Client: The target is a HIT domain-containing protein: MECVFCKIAAGEIPCHKVFEDDGFLAFLDITPRNPGHVLVIPKKHYRWVWDVPDIGAYFTAVGKIANALRRAMGTEWVVSAVFGEEVVHAHVWLVPRFSGDGHGGSLDPGNVKKISADEMKEIAEKIRERL

The starting nanobody, numbered sequentially along its chain, is: EVQLVESGGGLVQAGGSLRLFCAASGFTFSKYNMAWLRQAPGKRREWVALIAITDIALYADSVKDRFTISRDNAKNTVSLQMNSLKPEDTAIYFCARINKQLLDLWGQGTQVTVSS

This is the structural model for those sequences.
């Protein structure tokens, strides 16, 4: 099977990139649960987040991106989640939260927002500017 | 029966246009991201375009600004408008379903041949 996240990390499928270093890549989810929904992935294929050898470096990157999101999206509230059933490549969700965003007290993975292509580009630029 | 059926391929001169169609059946089409891939002779299969259930589209650099992917959830179709075609666009084009970021279904493909 072809892993889409491996292809994105290899530069074979384009993405709205917001962060990249030697080990990790972050980009906007194209089925966003709110504006600024970011996926943070290892560039190498690991099945689970907990398989990533340098887990400390991984979550240091996650933290940096989360704070860039807070500044870029104008909210202190960023939900993080580790799922694993939907995508077989390790990933961390970072989802900015807003009053009245329809997610309730937690996060509703089924609540997908319509965000235009131009807005997606603008959001990615704003996040990169606040890293 | 779960299937994807491509159509609209053919022979076209360089600079011309073609529109490919992909008809989906047997599953809830609106729940899946969809893609077009292509395979040229002697090359590995490559991603061309992707469209999310949100209609957000992403394109390979080689086709950006020339190709447009779109979806019609009412008709269960994905289409690929290909403009300003070049001989290097010659390939078999495949429609594919993305399930949990894995390619798990595709059709038989449709041939596009661009002559100089």
């Amino acid at each position: 099977m072809e892993c889409v996240f491996c292809k994105i990390a290899a530069g074979e499928i384009p993405c709205h990139k917001v962060f990249e270093d030697d080990g990790f890549l972050a980009f906007l989810d194209i089925t966003p649960r709110n504006p600024g929904h970011v996926l943070v992935i290892p560039k190498k294929h690991y099945r689970w987040v907990w398989d990533v050898p340098d887990i400390g470096a991984y979550f240091t990157a996650v933290g940096k991106i989360a704070n860039a999101l807070r500044r870029a999206m104008g909210t202190e509230w960023v939900v993080s989640a580790v799922f694993g059933e939907e995508v077989v490549h390790a990933h961390v969700w970072l989802v900015p939260r807003f009053s009245g965003d329809g997610h309730g007290g937690s996060l509703d993975p089924g609540n997908v927002k319509k965000i235009s292509a131009d807005e997606m580009k603008e959001i990615a630029e704003k996040i990169r500017e606040r890293l | 029966e779960v299937q994807l059926v491509e159509s609209g391929g053919g022979l076209v001169q360089a600079g011309g246009s073609l529109r490919l169609f992909c008809a989906a059946s047997g599953f809830t089409f609106s729940k899946y991201n969809m893609a077009w891939l292509r395979q040229a002779p002697g090359k590995r299969r490559e991603w061309v375009a992707l469209i999310a259930i949100t209609d957000i589209a992403l394109y390979a650099d080689s086709v950006k600004d020339r190709f447009t992917i779109s979806r019609d959830n009412a008709k269960n179709t994905v289409s690929l408008q290909m403009n300003s075609l070049k001989p290097e666009d010659t390939a078999i084009y495949f429609c594919a379903r993305i399930n949990k970021q894995l390619l798990d279904l595709w059709g038989q493909g449709t041939q596009v041949t661009v002559s100089s």

Consultant: All structures and binding effects discussed here come from computed models of the complex, not from measurements.

Client: The first variant combines I56V and Y59F in CDR2 with I98G in CDR3. Ile56 rests against the target's Ile30 and Met120, while Tyr59 and Ile98 graze its Pro14 and Val4, respectively. What happens?

Consultant: It ranks worse, so the starting design remains our template. No reliable binding arrangement emerges. Trimming two hydrophobic side chains may contribute, but the changes cannot be judged separately.

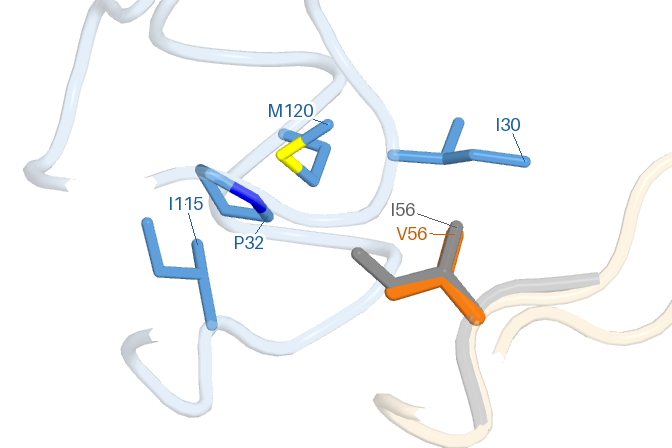
I56V is overlaid on the earlier pose near target Ile30 and Met120, with the old side chain gray, the new one orange and target residues blue. Only one of the repeated predictions is pictured each time, with dashes for its possible hydrogen bonds; the description keeps to bonds found in a majority of the models.

Client: What about L102M in CDR3, where leucine touches target Met1, Cys3 and Val88?

Consultant: Predicted affinity rises sharply, and this becomes the template. Methionine lies along target Met1, Glu2 and Cys3. Binder Leu103 gains a backbone-to-backbone hydrogen bond with target Glu2, and binder Asp104 now meets target Met1. The flexible, unbranched side chain probably lets the loop settle against the target's N-terminus.

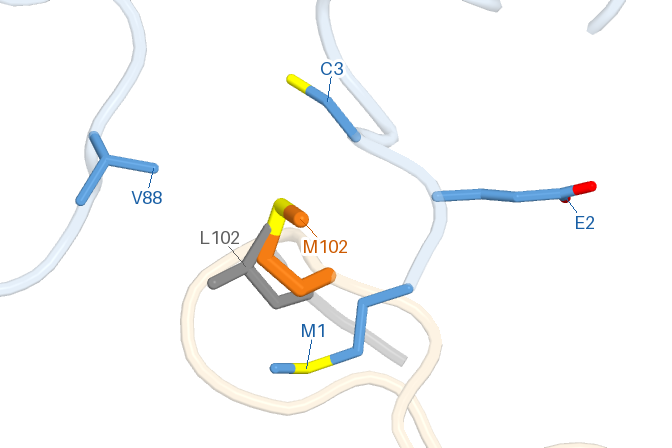
L102M is shown with target Met1, Glu2, Cys3 and Val88.

Client: Leu50 in CDR2 only brushes target Ile13 and Ile30. How does L50Y fare?

Consultant: It is inferior by the score and is dropped. Tyrosine contacts both isoleucines and hydrogen-bonds to the backbone of target Pro14, while binder Arg45 gains a salt bridge with target Glu2. However, binder Ile56 loses target Pro32, and binder Leu58 loses target Ile30. The ring may make its contacts at its neighbors' expense.

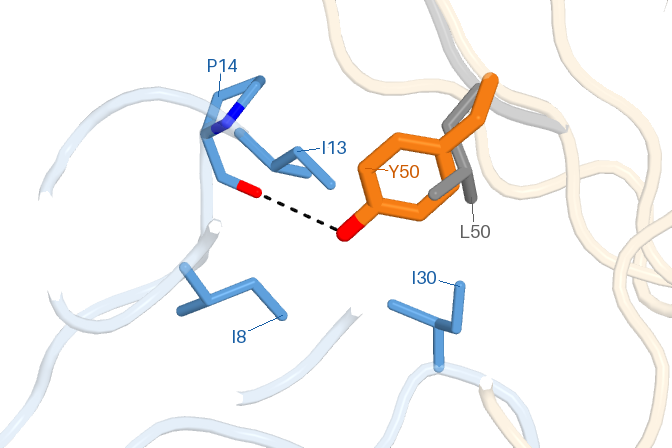
L50Y appears beside target Ile13, Pro14 and Ile30.

Client: And T28I in CDR1, where threonine has no lasting contact with the target?

Consultant: The ranking is essentially unchanged, and the template stays. Isoleucine makes no lasting contact either. Binder Leu58 loses its contact with target Ile30, apparently at little cost.

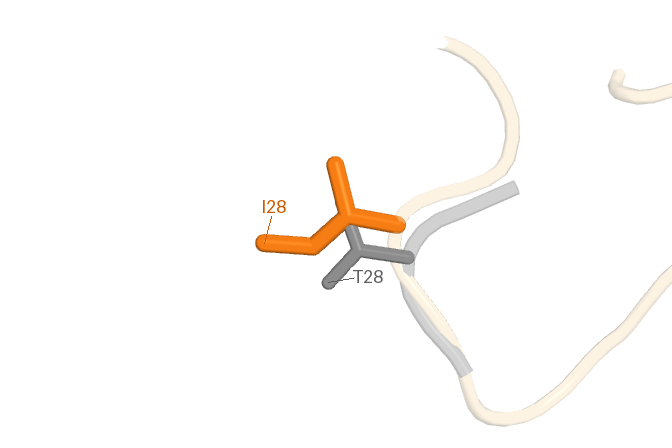
T28I is shown with no target residue close enough to draw.

Client: Leu58 in CDR2 sits against target Pro14, Cys15, His16 and Ile30. What does L58I do?

Consultant: It is expected to reduce affinity, so leucine stays. Isoleucine keeps target Pro14 and Ile30 but loses Cys15 and His16. Branching closer to the backbone seems to fit this stretch less well, despite the same size and similar hydrophobicity.

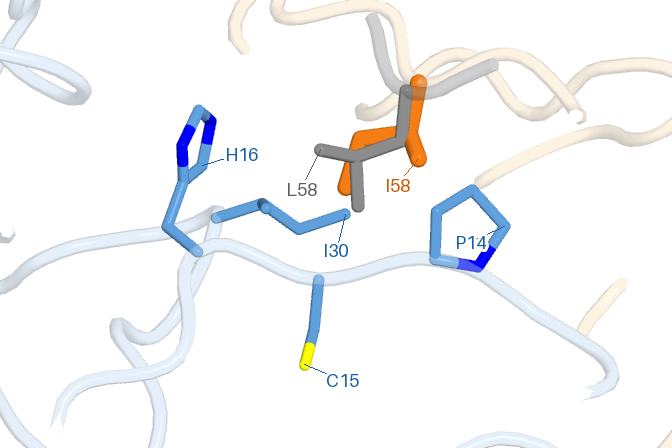
L58I is drawn with target Pro14, Cys15, His16 and Ile30.

Client: What of L103S in CDR3? Leucine leans on target Glu2, and their backbones share a hydrogen bond.

Consultant: Predicted affinity falls steeply, and the change is discarded. Serine preserves the hydrogen bond but loses the packing. A small polar side chain may support this part of the loop less well than leucine.

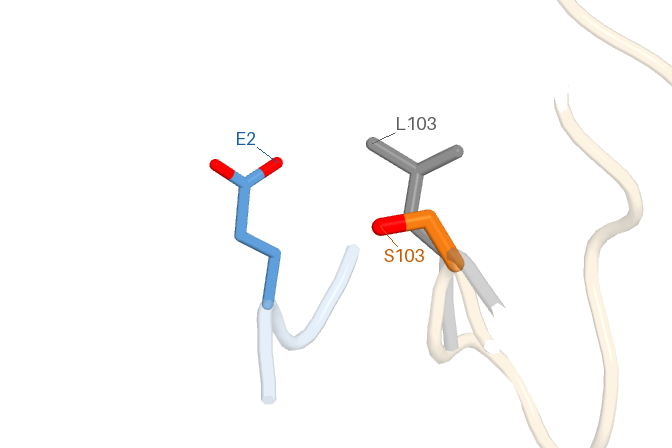
L103S appears next to target Glu2.

Client: Suppose T28I and Y32H in CDR1 accompany I56L in CDR2. Neither CDR1 residue steadily touches the target, while Ile56 meets its Ile30, Pro32 and Met120.

Consultant: That variant ranks better, and all three changes enter the template. Leu56 touches target Ile30, Ala117 and Met120, although binder Thr54 loses target Thr31 and binder Leu58 loses target Ile30. The new CDR1 residues still make no steady contact. Leucine's reach toward the target helix bearing Ala117 is a plausible cause, but this variant does not isolate it.

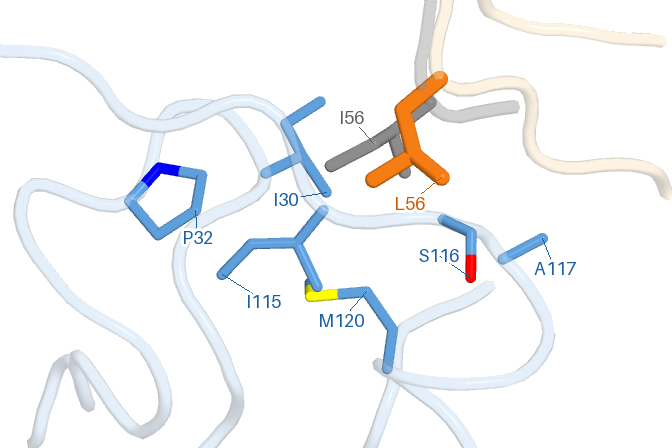
I56L is shown among target Ile30, Pro32, Ala117 and Met120.

Client: How about N33P in CDR1 with L50N and D55G in CDR2? The existing contacts are all faint: Asn33 with target Ile30 and Thr31, Leu50 with target Ile13 and Ile30, and Asp55 with target Lys114.

Consultant: The combination is far inferior by the score and is set aside. The nanobody cannot be placed with confidence. Proline restricts a backbone, glycine loosens it, and asparagine brings polarity near hydrophobic residues, so any of them could contribute.

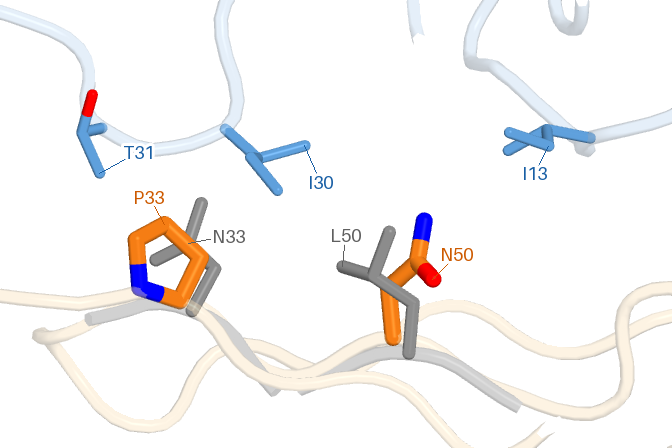
L50N and N33P are drawn with target Ile13, Ile30 and Thr31.

Client: What does L50Y do on the current template, where leucine still skims target Ile13 and Ile30?

Consultant: This time it ranks about the same, and Leu50 is retained. Tyrosine rests on target Ile30 alone, and no neighboring contacts are lost. Its earlier penalty seems to depend on the surrounding residues.

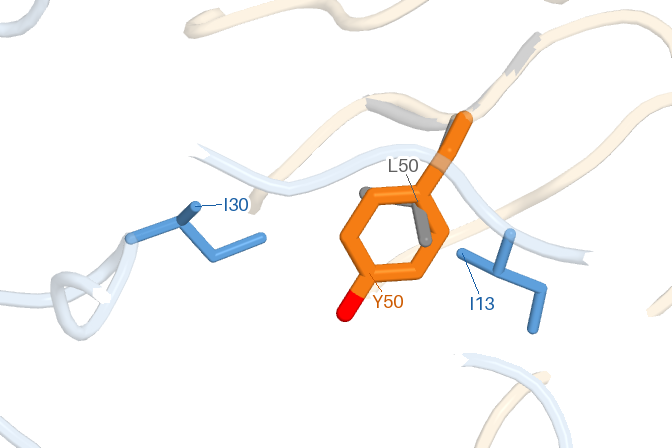
L50Y appears with target Ile13 and Ile30.

Client: And N33T alone, replacing the CDR1 asparagine that grazes target Ile30 and Thr31?

Consultant: This change is expected to enhance affinity and joins the template. Threonine has no steady contact with the target, so the contacts do not explain the gain.

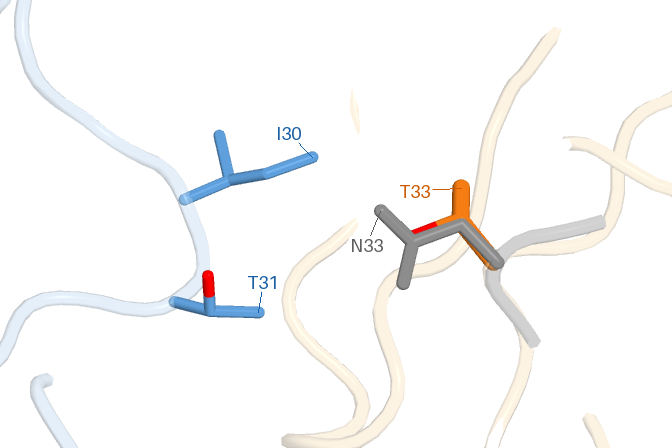
N33T is shown near target Ile30 and Thr31.

Client: Binder Leu50 now has just a glancing contact with target Ile13. What follows from L50V?

Consultant: Predicted affinity holds about level, leaving the template as it is. Valine lightly touches target Ile13 and Ile30, while binder Thr54 loses its hydrogen bond to the Ile30 backbone. Such a marginal contact at position 50 may leave some freedom in size.

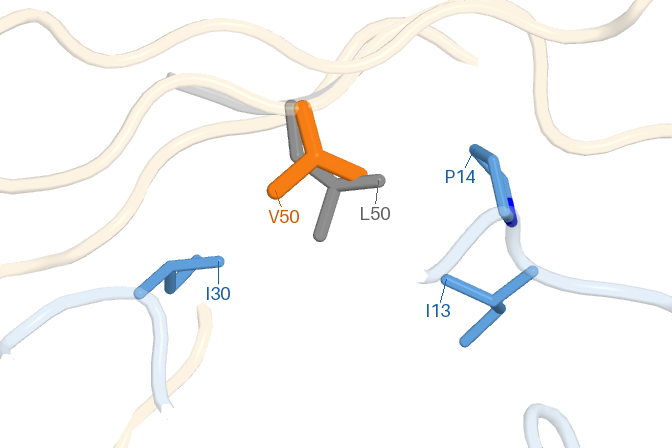
L50V is drawn beside target Ile13, Pro14 and Ile30.

Client: Consider A52G and I53D in CDR2 with I98L in CDR3. The existing residues contact target Ile30, Thr31 and Val4, respectively.

Consultant: Together they rank far worse, and none is kept. There is no dependable model of the bound state. Removing alanine's methyl group, putting a charge in place of isoleucine or reshaping position 98 could each disturb the packing.

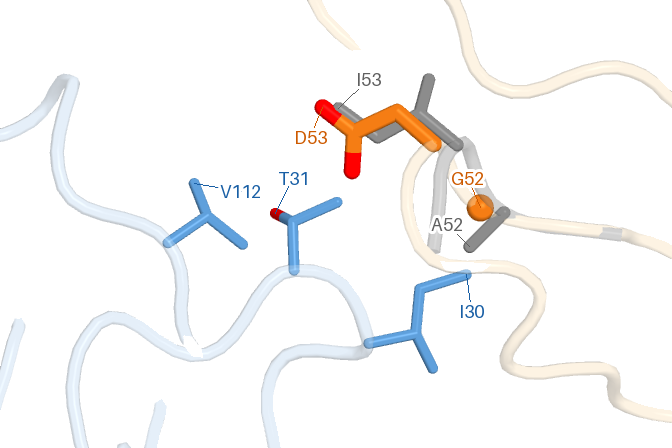
A52G and I53D appear with target Ile30, Thr31 and Val112.

Client: What about L58M and Y59F in CDR2 plus K100Y in CDR3? Leu58 lies against target Pro14 and His16, Tyr59 brushes that proline, and Lys100 rests on target Glu86.

Consultant: Predicted affinity falls, so the template stands. Met58 touches target Pro14, Cys15 and His16, and Phe59 still grazes Pro14. Tyr100 hydrogen-bonds to target Glu86 and contacts both it and Val87. These added contacts do not account for the decline, and no single change can be blamed.

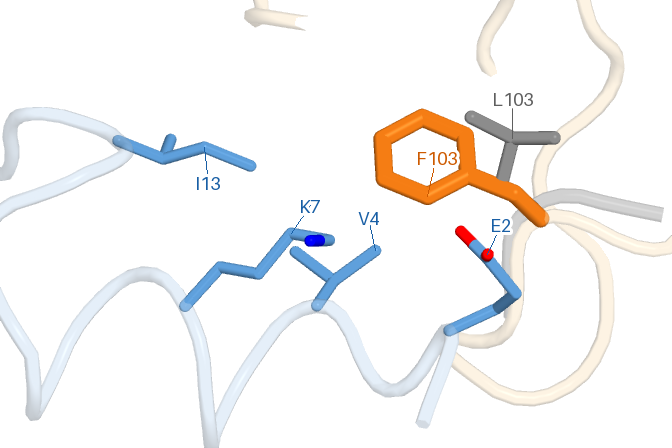
Client: Before going further, what about L103F in CDR3, where leucine shares a backbone hydrogen bond with target Glu2?

Consultant: It is predicted to destabilize the complex greatly, and leucine stays. The hydrogen bond survives, and the ring reaches target Val4, Lys7 and Ile13. Binder Trp47 gains target Pro14, but binder Leu58 loses both Pro14 and His16. The extra bulk may shift the nanobody and pull CDR2 from that patch. Taken with the serine result, this suggests a need for a medium-sized hydrophobic residue.

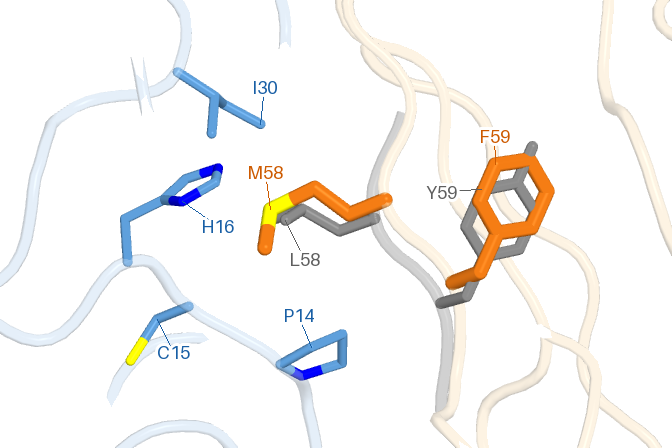
L58M and Y59F are shown with target Pro14, Cys15, His16 and Ile30.

Client: Gln101 in CDR3 makes a backbone-to-backbone hydrogen bond with target Val4 and touches target Phe5 and Val87. How does Q101L do?

Consultant: It ranks far worse and is not adopted. Leucine keeps those interactions and adds packing against target Val4. Binder Thr54 moves from target Lys114 to Thr31, and binder Asp55 forms a salt bridge with that lysine. Nothing here clearly explains so large a loss, though glutamine's polar amide may matter to the loop.

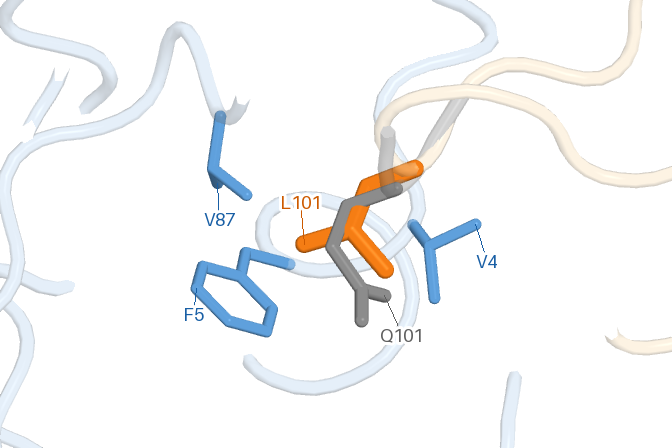
Q101L is drawn with target Val4, Phe5 and Val87.

Client: What if L56I restores the original CDR2 residue? Leucine currently meets target Ile30, Ala117 and Met120.

Consultant: The reversal is inferior by the score, so Leu56 remains. Isoleucine holds target Ile30 and Met120 but loses Ala117, and binder Thr54 trades target Lys114 for Thr31. This isolates position 56 and supports leucine's part in the earlier combined gain, probably through a better fit against the helix.

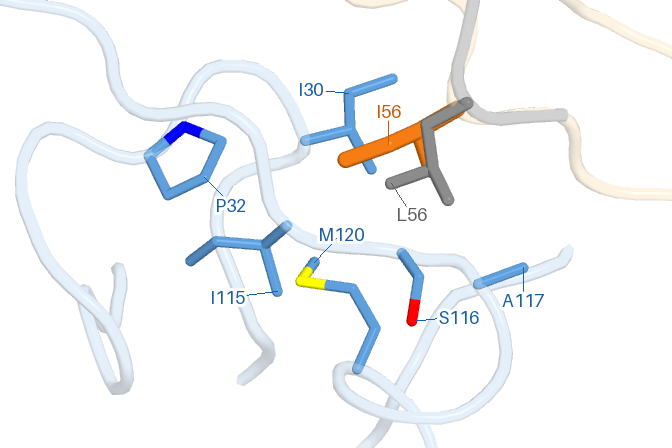
L56I appears among target Ile30, Pro32, Ala117 and Met120.

Client: Take L50D, A52W and L58Q, all in CDR2. Leu50 skims target Ile13, Ala52 sits on target Ile30, and Leu58 touches target Pro14 and His16.

Consultant: They are expected to reduce affinity severely, and the template is unchanged. No convincing docked arrangement results. A charge near hydrophobic surface, a large ring in alanine's place and a polar substitute for leucine are all possible causes.

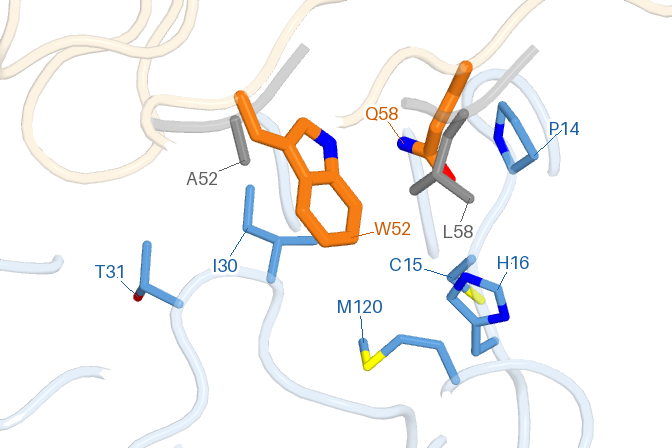
A52W and L58Q are shown with target Pro14, His16, Ile30 and Thr31.

Client: And L58H by itself, at the leucine that contacts target Pro14 and His16?

Consultant: Predicted affinity falls a long way, so leucine is kept. Histidine touches target Pro14, Cys15 and His16 and hydrogen-bonds to His16. Binder Trp47 gains target Glu12, but binder Thr54 loses its bond to the target Ile30 backbone. That bond also disappears harmlessly with L50V, so a polar ring fitting poorly at position 58 seems the likelier reason.

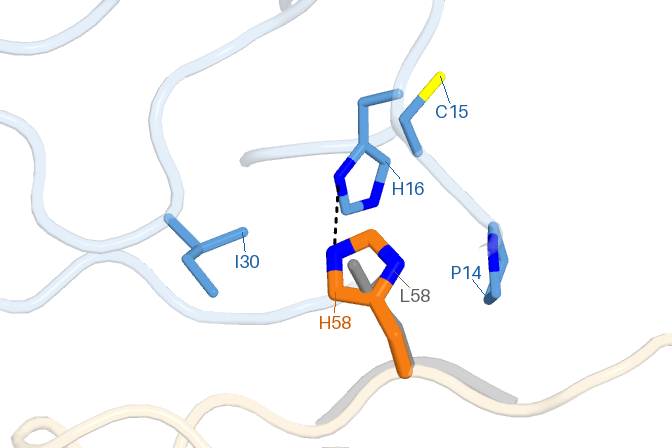
L58H is drawn beside target Pro14, Cys15, His16 and Ile30.

Client: Which design comes out best overall?

Consultant: The template carrying T28I, Y32H, N33T, I56L and L102M ranks far better than the start, and its interface is confidently predicted. Its sequence is: EVQLVESGGGLVQAGGSLRLFCAASGFIFSKHTMAWLRQAPGKRREWVALIAITDLALYADSVKDRFTISRDNAKNTVSLQMNSLKPEDTAIYFCARINKQMLDLWGQGTQVTVSS

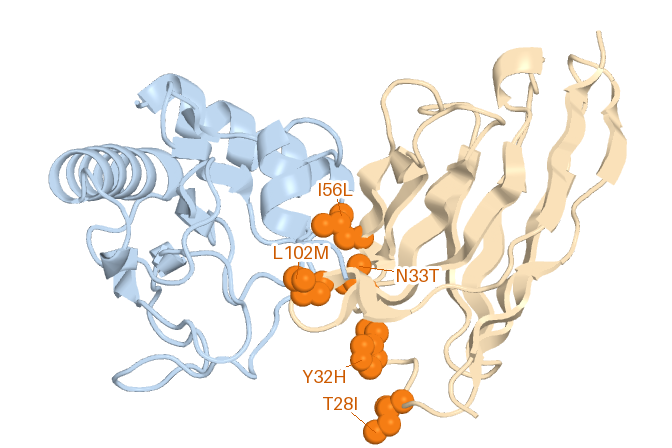
The whole final complex shows the target in pale blue and the binder in pale orange, with side chains that differ from the start as orange spheres.

Client: What does this target want from a binder?

Consultant: The predictions favor a CDR3 that follows the target's N-terminus, with backbone hydrogen bonds from binder Gln101 to target Val4 and from binder Leu103 to target Glu2. They prefer glutamine over leucine at 101, flexible methionine at 102, and leucine over serine or phenylalanine at 103. Around these, binder Ile98, Lys100 and Asp104 contact target Val4, Glu86 and Met1, respectively.

In CDR2, they favor hydrophobic residues of a particular shape: Leu56 against target Ile30, Ala117 and Met120, and Leu58 against target Pro14 and His16. Binder Ala52, Ile53 and Thr54 cover target Ile30 and Thr31. From the framework, Arg45 forms a salt bridge with target Glu2 and Trp47 rests on target Ile13. Threonine is preferred at binder position 33 for reasons that remain unclear, while positions 28 and, depending on context, 50 allow some variation.

The predictions argue against isoleucine at 56 or 58, histidine at 58, and combined changes that bring glycine, proline or new charges into this surface. Extra contacts alone are a poor guide, since several variants gain them and still rank worse.